A binder at this site has to satisfy a surface that mixes charged helices with loops. The helices set acidic and basic side chains beside a small nonpolar patch, while the loops expose backbone groups that need hydrogen-bond partners once water is displaced. The target is a Rap1a immunity protein domain-containing protein from Pseudomonadota, and the binder is a nanobody.

Target sequence: MLYFMLSVITLMTSSTADLRAEGRTARIVGLGAATCKQFNGDVALSPMVRRDYLAWAQGFMSGIILSRPPGVDEGLDLNPATFDLVTQLRFLEDHCARNEALDFCEAVEALYKRLRLEGKT

Starting nanobody: EVQLVESGGGLVQAGGSLRLSCAASGFTYSYSSMGWYRQAPGKQRVVVASINSLGFTQYPDSVKGRFTISRDNAKNTVYLQMNSLKPEDTAVYYCAKVSFSYGYGTHWGQGTQVTVSS

All structures and binding effects described here are computed predictions, not laboratory measurements. Numbering is sequential along each chain and follows no antibody scheme. Each design is compared with the baseline, the best variant up to that point.

Initially, CDR1 rests Y31 against target H95, N99 and L102. CDR2 hydrogen-bonds to target E109 and places L54 and F56 against target I64, while CDR3 reaches target I28, A33 and D103.

Together, S33N, L54Y and Y104T are predicted to be highly detrimental to binding. In the baseline, the S33 backbone bonds to target E106, L54 nestles among target I64, E109, Y112 and K113, and Y104 meets target T35. The variant cannot be placed reliably, and no single replacement can be blamed.

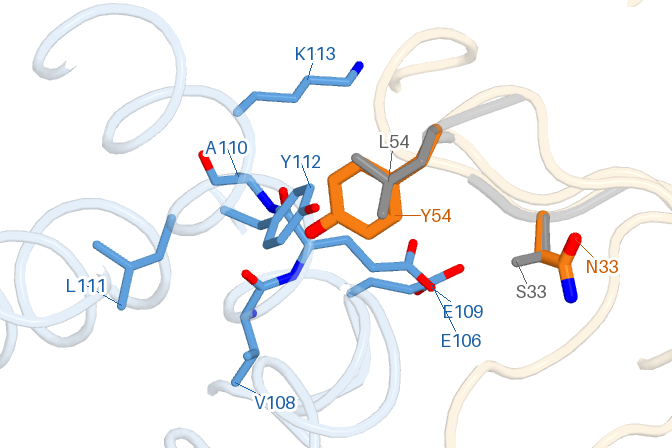
L54Y and S33N are overlaid on the baseline pose near target E106, E109, Y112 and K113, with old side chains gray, new ones orange and target residues blue. Throughout, dashed lines are the polar contacts of just the one model drawn; the description keeps to bonds found in a majority of the models.

With Y102L, predicted binding improves. Tyrosine bonds to the backbone of target G30 and leans on target A33, whereas leucine only grazes target R27. The binder shifts, bringing V98 and F100 against target T25 and letting S99 bond to target D103. The gain plausibly comes from this repositioning, and Y102L enters the baseline.

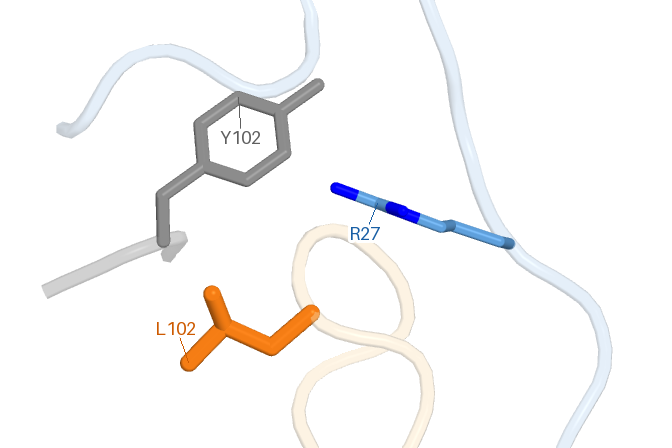
Y102L is shown beside target R27, with the old binder overlaid on the new pose.

There is reason to expect that F56Q makes binding stronger. Ring packing against target I64 and R68 gives way to a hydrogen bond with target S67, and the CDR2 backbone gains bonds to target E109 and R68. A slimmer, polar side chain may let the loop settle more closely. F56Q is carried forward.

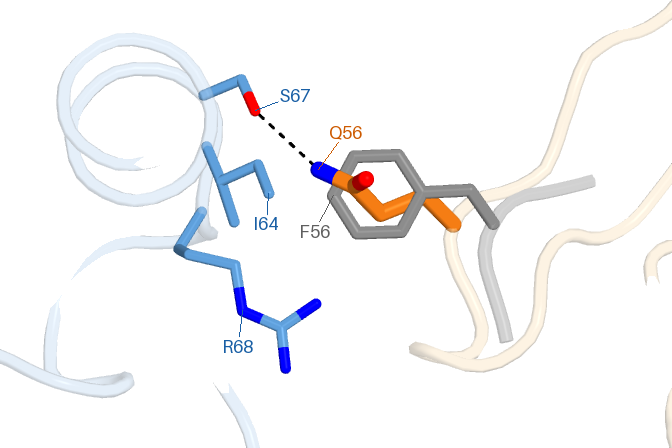
F56Q is shown with target I64, S67 and R68.

The next design carries S32N and is predicted to bind far more loosely. Both side chains only brush the target, but bonds from binder S30, R45 and L54 to target K113, G23 and R68 disappear. The larger asparagine may disturb how CDR1 sits, and serine stays.

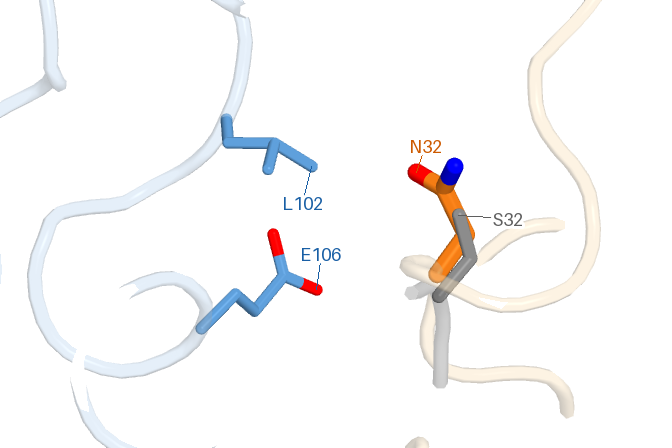
S32N is shown with target L102 and E106.

If the binder takes L102G, it is expected to bind much less strongly. Light contact with target R24 and R27 vanishes, the pose moves, and S99 loses its bond to target D103. Leucine may matter mainly for loop shape, which flexible glycine would hold poorly.

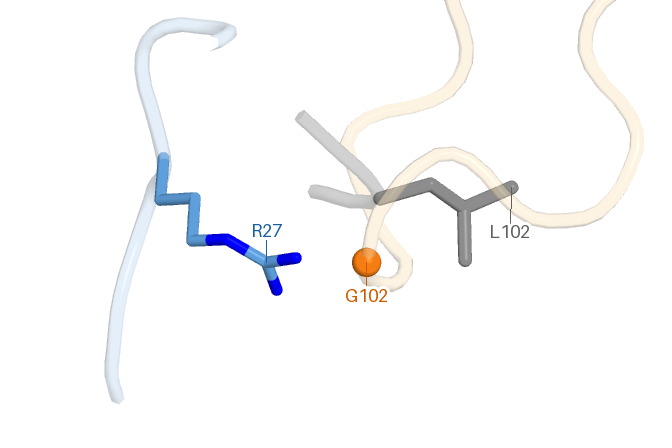
Binder L102G is shown with target R27.

Owing to Q56D, F100W and Y104A, the modelled complex weakens sharply. The replacements affect the Q56 bond to target S67, F100 packing against target T25, and the glancing contacts of Y104. No dependable pose emerges to show which matters most.

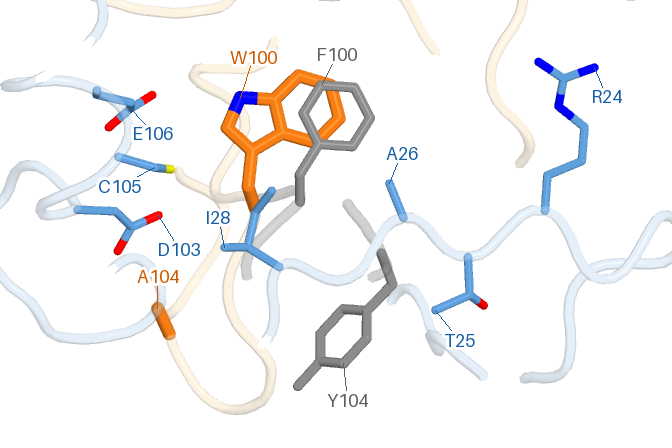
F100W and Y104A are shown with target R24, T25, I28, D103 and C105.

Q58N is predicted to be very harmful to binding. Glutamine only skims target A26, yet with asparagine that contact goes, the binder shifts, and backbone bonds to target G23, R68 and K113 are lost. The residue's own contact is too slight to explain so large an effect.

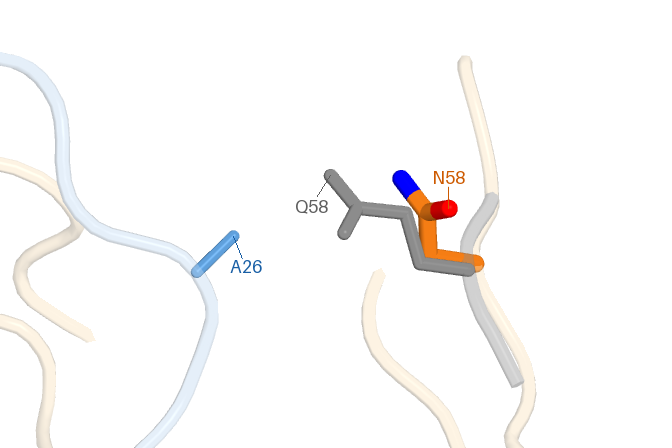
Q58N is shown with target A26.

With S33W, L54R and L102W, predicted binding worsens greatly, and no reliable pose remains. Two lightly contacting residues become bulky tryptophans, and a charge replaces the leucine lying against target I64 and Y112. Crowding or charge burial could be responsible.

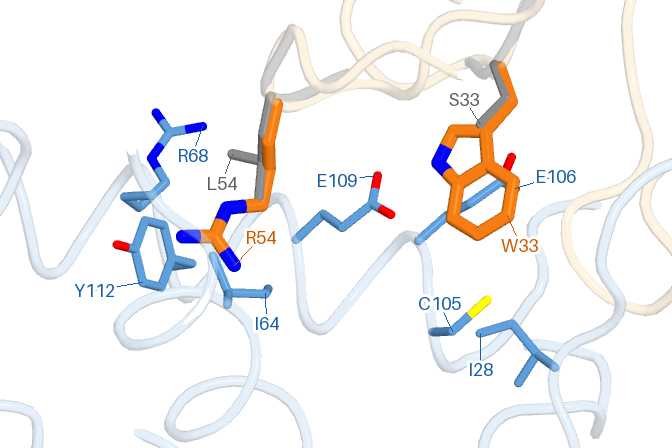
L54R and S33W are overlaid on the baseline pose near target I64, R68, E106, E109 and Y112.

G103L can be expected to make binding much weaker. Glycine bonds through its backbone to target T25, while leucine keeps no stable contact, and the displaced binder loses F100 packing on that same threonine. This close backbone approach probably leaves little room for a side chain.

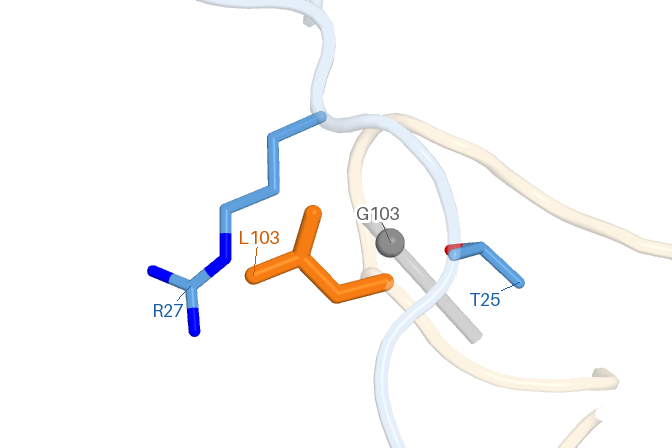
G103L is shown with target T25 and R27, with the old binder overlaid on the new pose.

The design combining Q56F, F100Y and L102Q is a looser binder in prediction. Y100 packs against target I28 and C105, and Q102 remains peripheral. F56 gives up the bond to target S67, and CDR2 loses backbone bonds to target E109 and R68. Undoing F56Q is a plausible cause, though it is not isolated here.

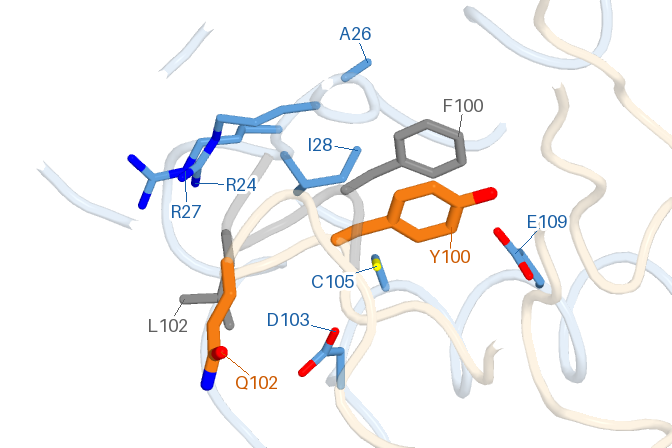
Binder F100Y and L102Q are shown with target R24, R27, I28, D103 and C105.

If Y31V is introduced, the nanobody is expected to bind far less strongly. Valine still touches target H95 and L102 but no longer reaches target N99. The broad ring apparently covers this patch in a way a short, branched side chain cannot.

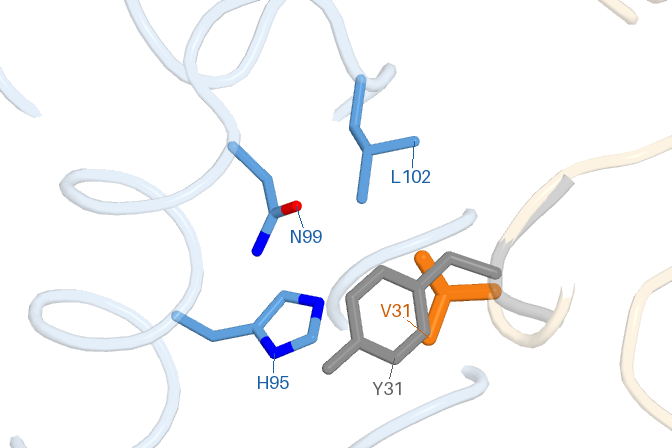
Y31V is shown with target H95, N99 and L102.

Through Q58L, F100Y and S101G, the modelled complex strengthens. L58, like glutamine, hardly meets target A26. Y100 keeps the contacts with target T25 and I28, adding packing on target A26 and a backbone bond to target D103. G101 sheds serine's packing but bonds through its backbone to target R27 and D103, and binder G105 replaces R45 in pairing with the target G23 backbone. The credit cannot be divided, and all three replacements join the baseline.

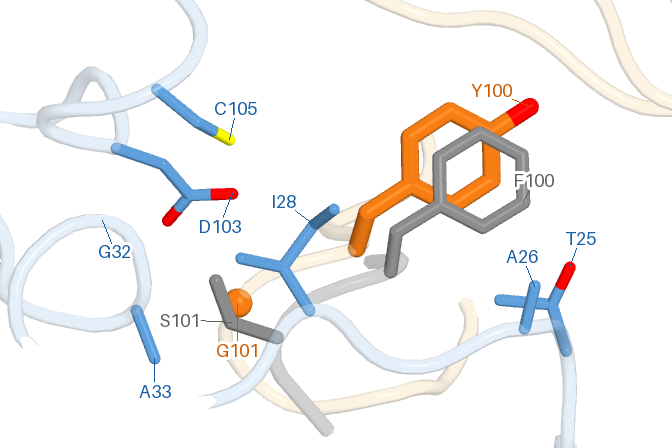
S101G and F100Y are shown with target T25, A26, I28, A33 and D103.

Against this baseline, G101Y is predicted to be strongly detrimental to binding. The variant has no trustworthy pose. Since the glycine backbone lies close enough to bond to target R27 and D103, an aromatic ring may simply not fit.

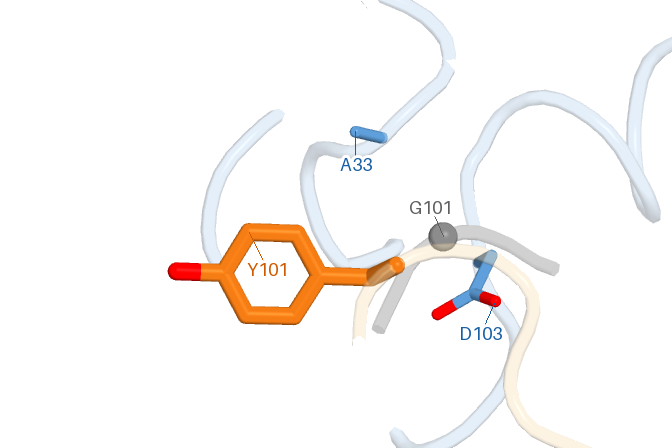
G101Y is shown with target A33 and D103.

Predicted binding with S33T worsens markedly. Threonine preserves serine's hydrogen bonding to target E106, so the local contacts do not explain the result. Elsewhere, G101 loses its bond to target R27, and R45 and Y104 lose packing on target E22 and G23, perhaps because the added methyl nudges the interface.

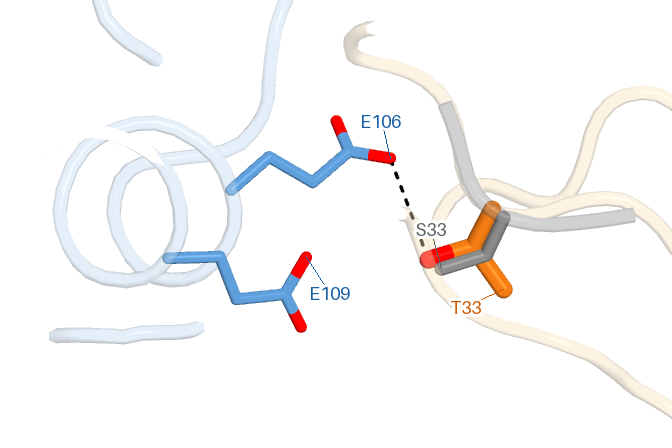
S33T is shown with target E106 and E109.

There is reason to expect much weaker binding from G101N. Asparagine retains the backbone bond to target R27 and gains packing on target A33, but the bond to target D103 goes, as do the contacts of G105 and W108 with target G23. Taken with G101Y, this suggests that larger side chains distort the loop.

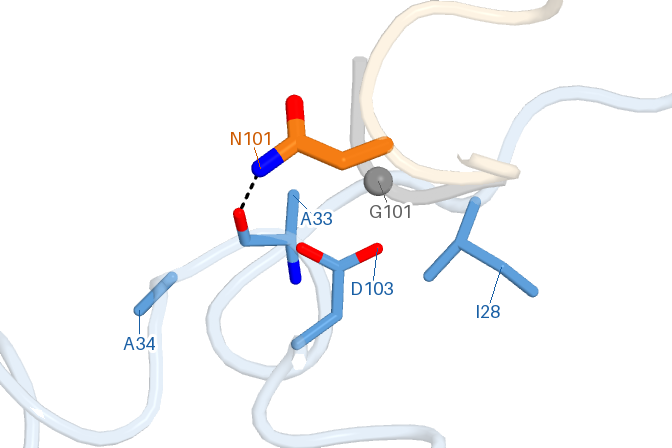
G101N is shown with target I28, A33, A34 and D103.

The design with Y104Q is predicted to bind about as tightly as the baseline. Packing against target R20 and G23 becomes faint contact with target R24 and T25, while binder V47 settles against that threonine. The ring seems dispensable, but with no clear gain Y104 stays.

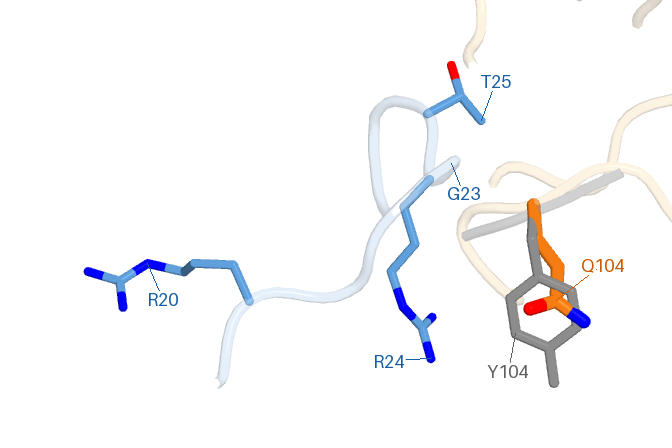
Y104Q is shown with target R20, G23, R24 and T25.

Given Y104R, the nanobody is expected to bind about as strongly as before. Arginine trades the ring's packing for light contact along target E22 to T25, without a salt bridge to the glutamate. This position appears to be a tolerant edge, and the baseline is unchanged.

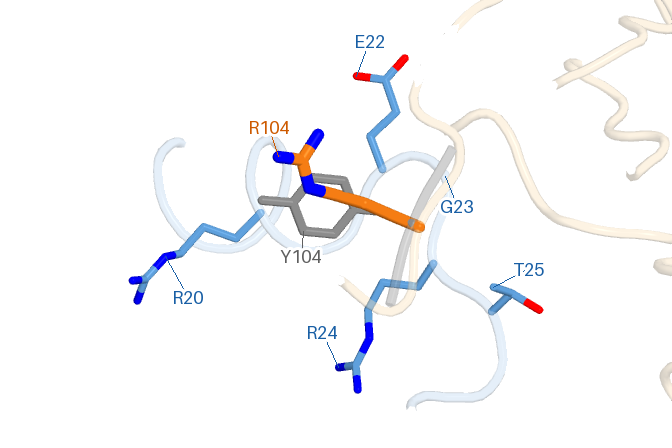
Y104R is shown with target R20, E22, G23, R24 and T25.

Owing to G103K, the predicted complex weakens greatly. Backbone pairing with target T25 disappears, the pose changes, and framework Y37 and R45 lose their hold on target G23 and E22. Extra packing by Y100 does not compensate. Lysine and leucine fare alike here, which points to size or backbone geometry more than charge.

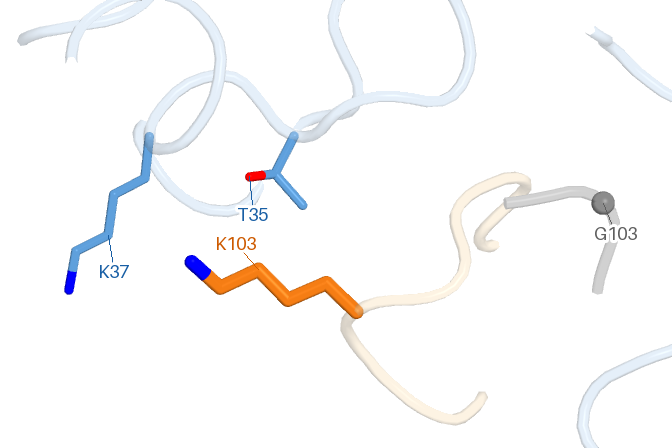
G103K is shown with target T35 and K37, with the old binder overlaid on the new pose.

Y31F, S53P and Y100H together are predicted to be severely detrimental to binding, leaving no credible pose. Proline lacks the hydroxyl and backbone NH that serine can offer target E109, making it a reasonable suspect. However, the rings facing target H95 and T25 change too, so the cause is unresolved.

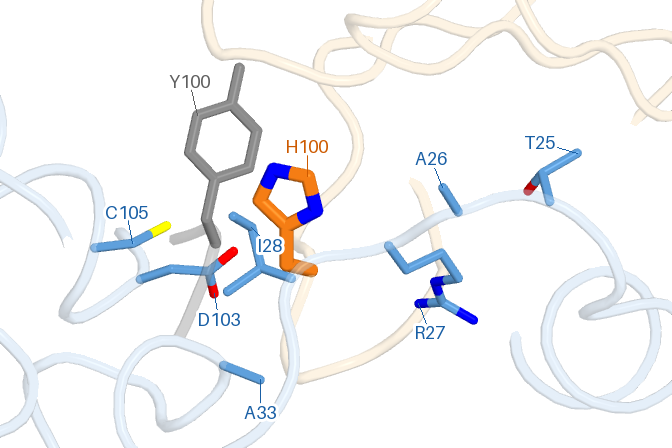
Y100H is shown with target T25, A26, I28 and D103.

The best design overall carries F56Q, Q58L, F100Y, S101G and Y102L. It is predicted to bind far better than the starting nanobody, with a confidently modelled interface.

Final sequence: EVQLVESGGGLVQAGGSLRLSCAASGFTYSYSSMGWYRQAPGKQRVVVASINSLGQTLYPDSVKGRFTISRDNAKNTVYLQMNSLKPEDTAVYYCAKVSYGLGYGTHWGQGTQVTVSS

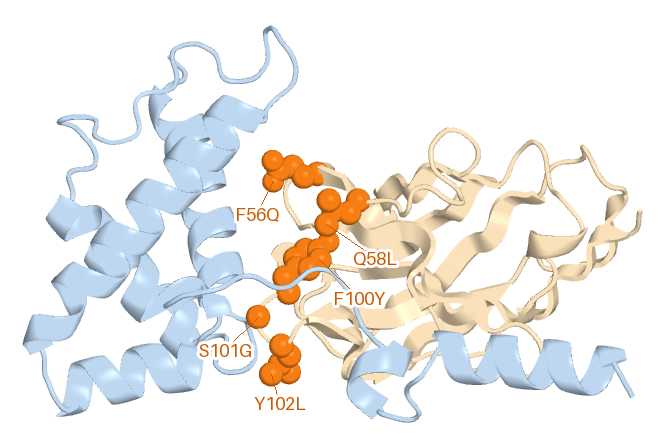
The whole final complex shows the target in pale blue and the binder in pale orange, with side chains that differ from the start as orange spheres.

On the helices, the predictions favor a binder with a broad aromatic residue at position 31 over target H95, N99 and L102, and small serines at 32 and 33 beside target E106. The favored CDR2 offers target E109 hydrogen bonds from N52 and S53, fills the patch at target I64 and Y112 with L54, and reaches target S67 with a polar Q56. Of those CDR2 choices, only glutamine is supported by a single replacement.

Along target G23 to I28, the predictions favor close backbone pairing with CDR3, using an aromatic residue at 100, glycines at 101 and 103, and leucine between them, with framework Y37, R45 and W108 alongside. Binder position 104 accepts tyrosine, glutamine or arginine. The changes to avoid are added bulk at 32, 33, 101 or 103, valine at 31, asparagine at 58 and glycine at 102, even where the existing side chain scarcely touches the target.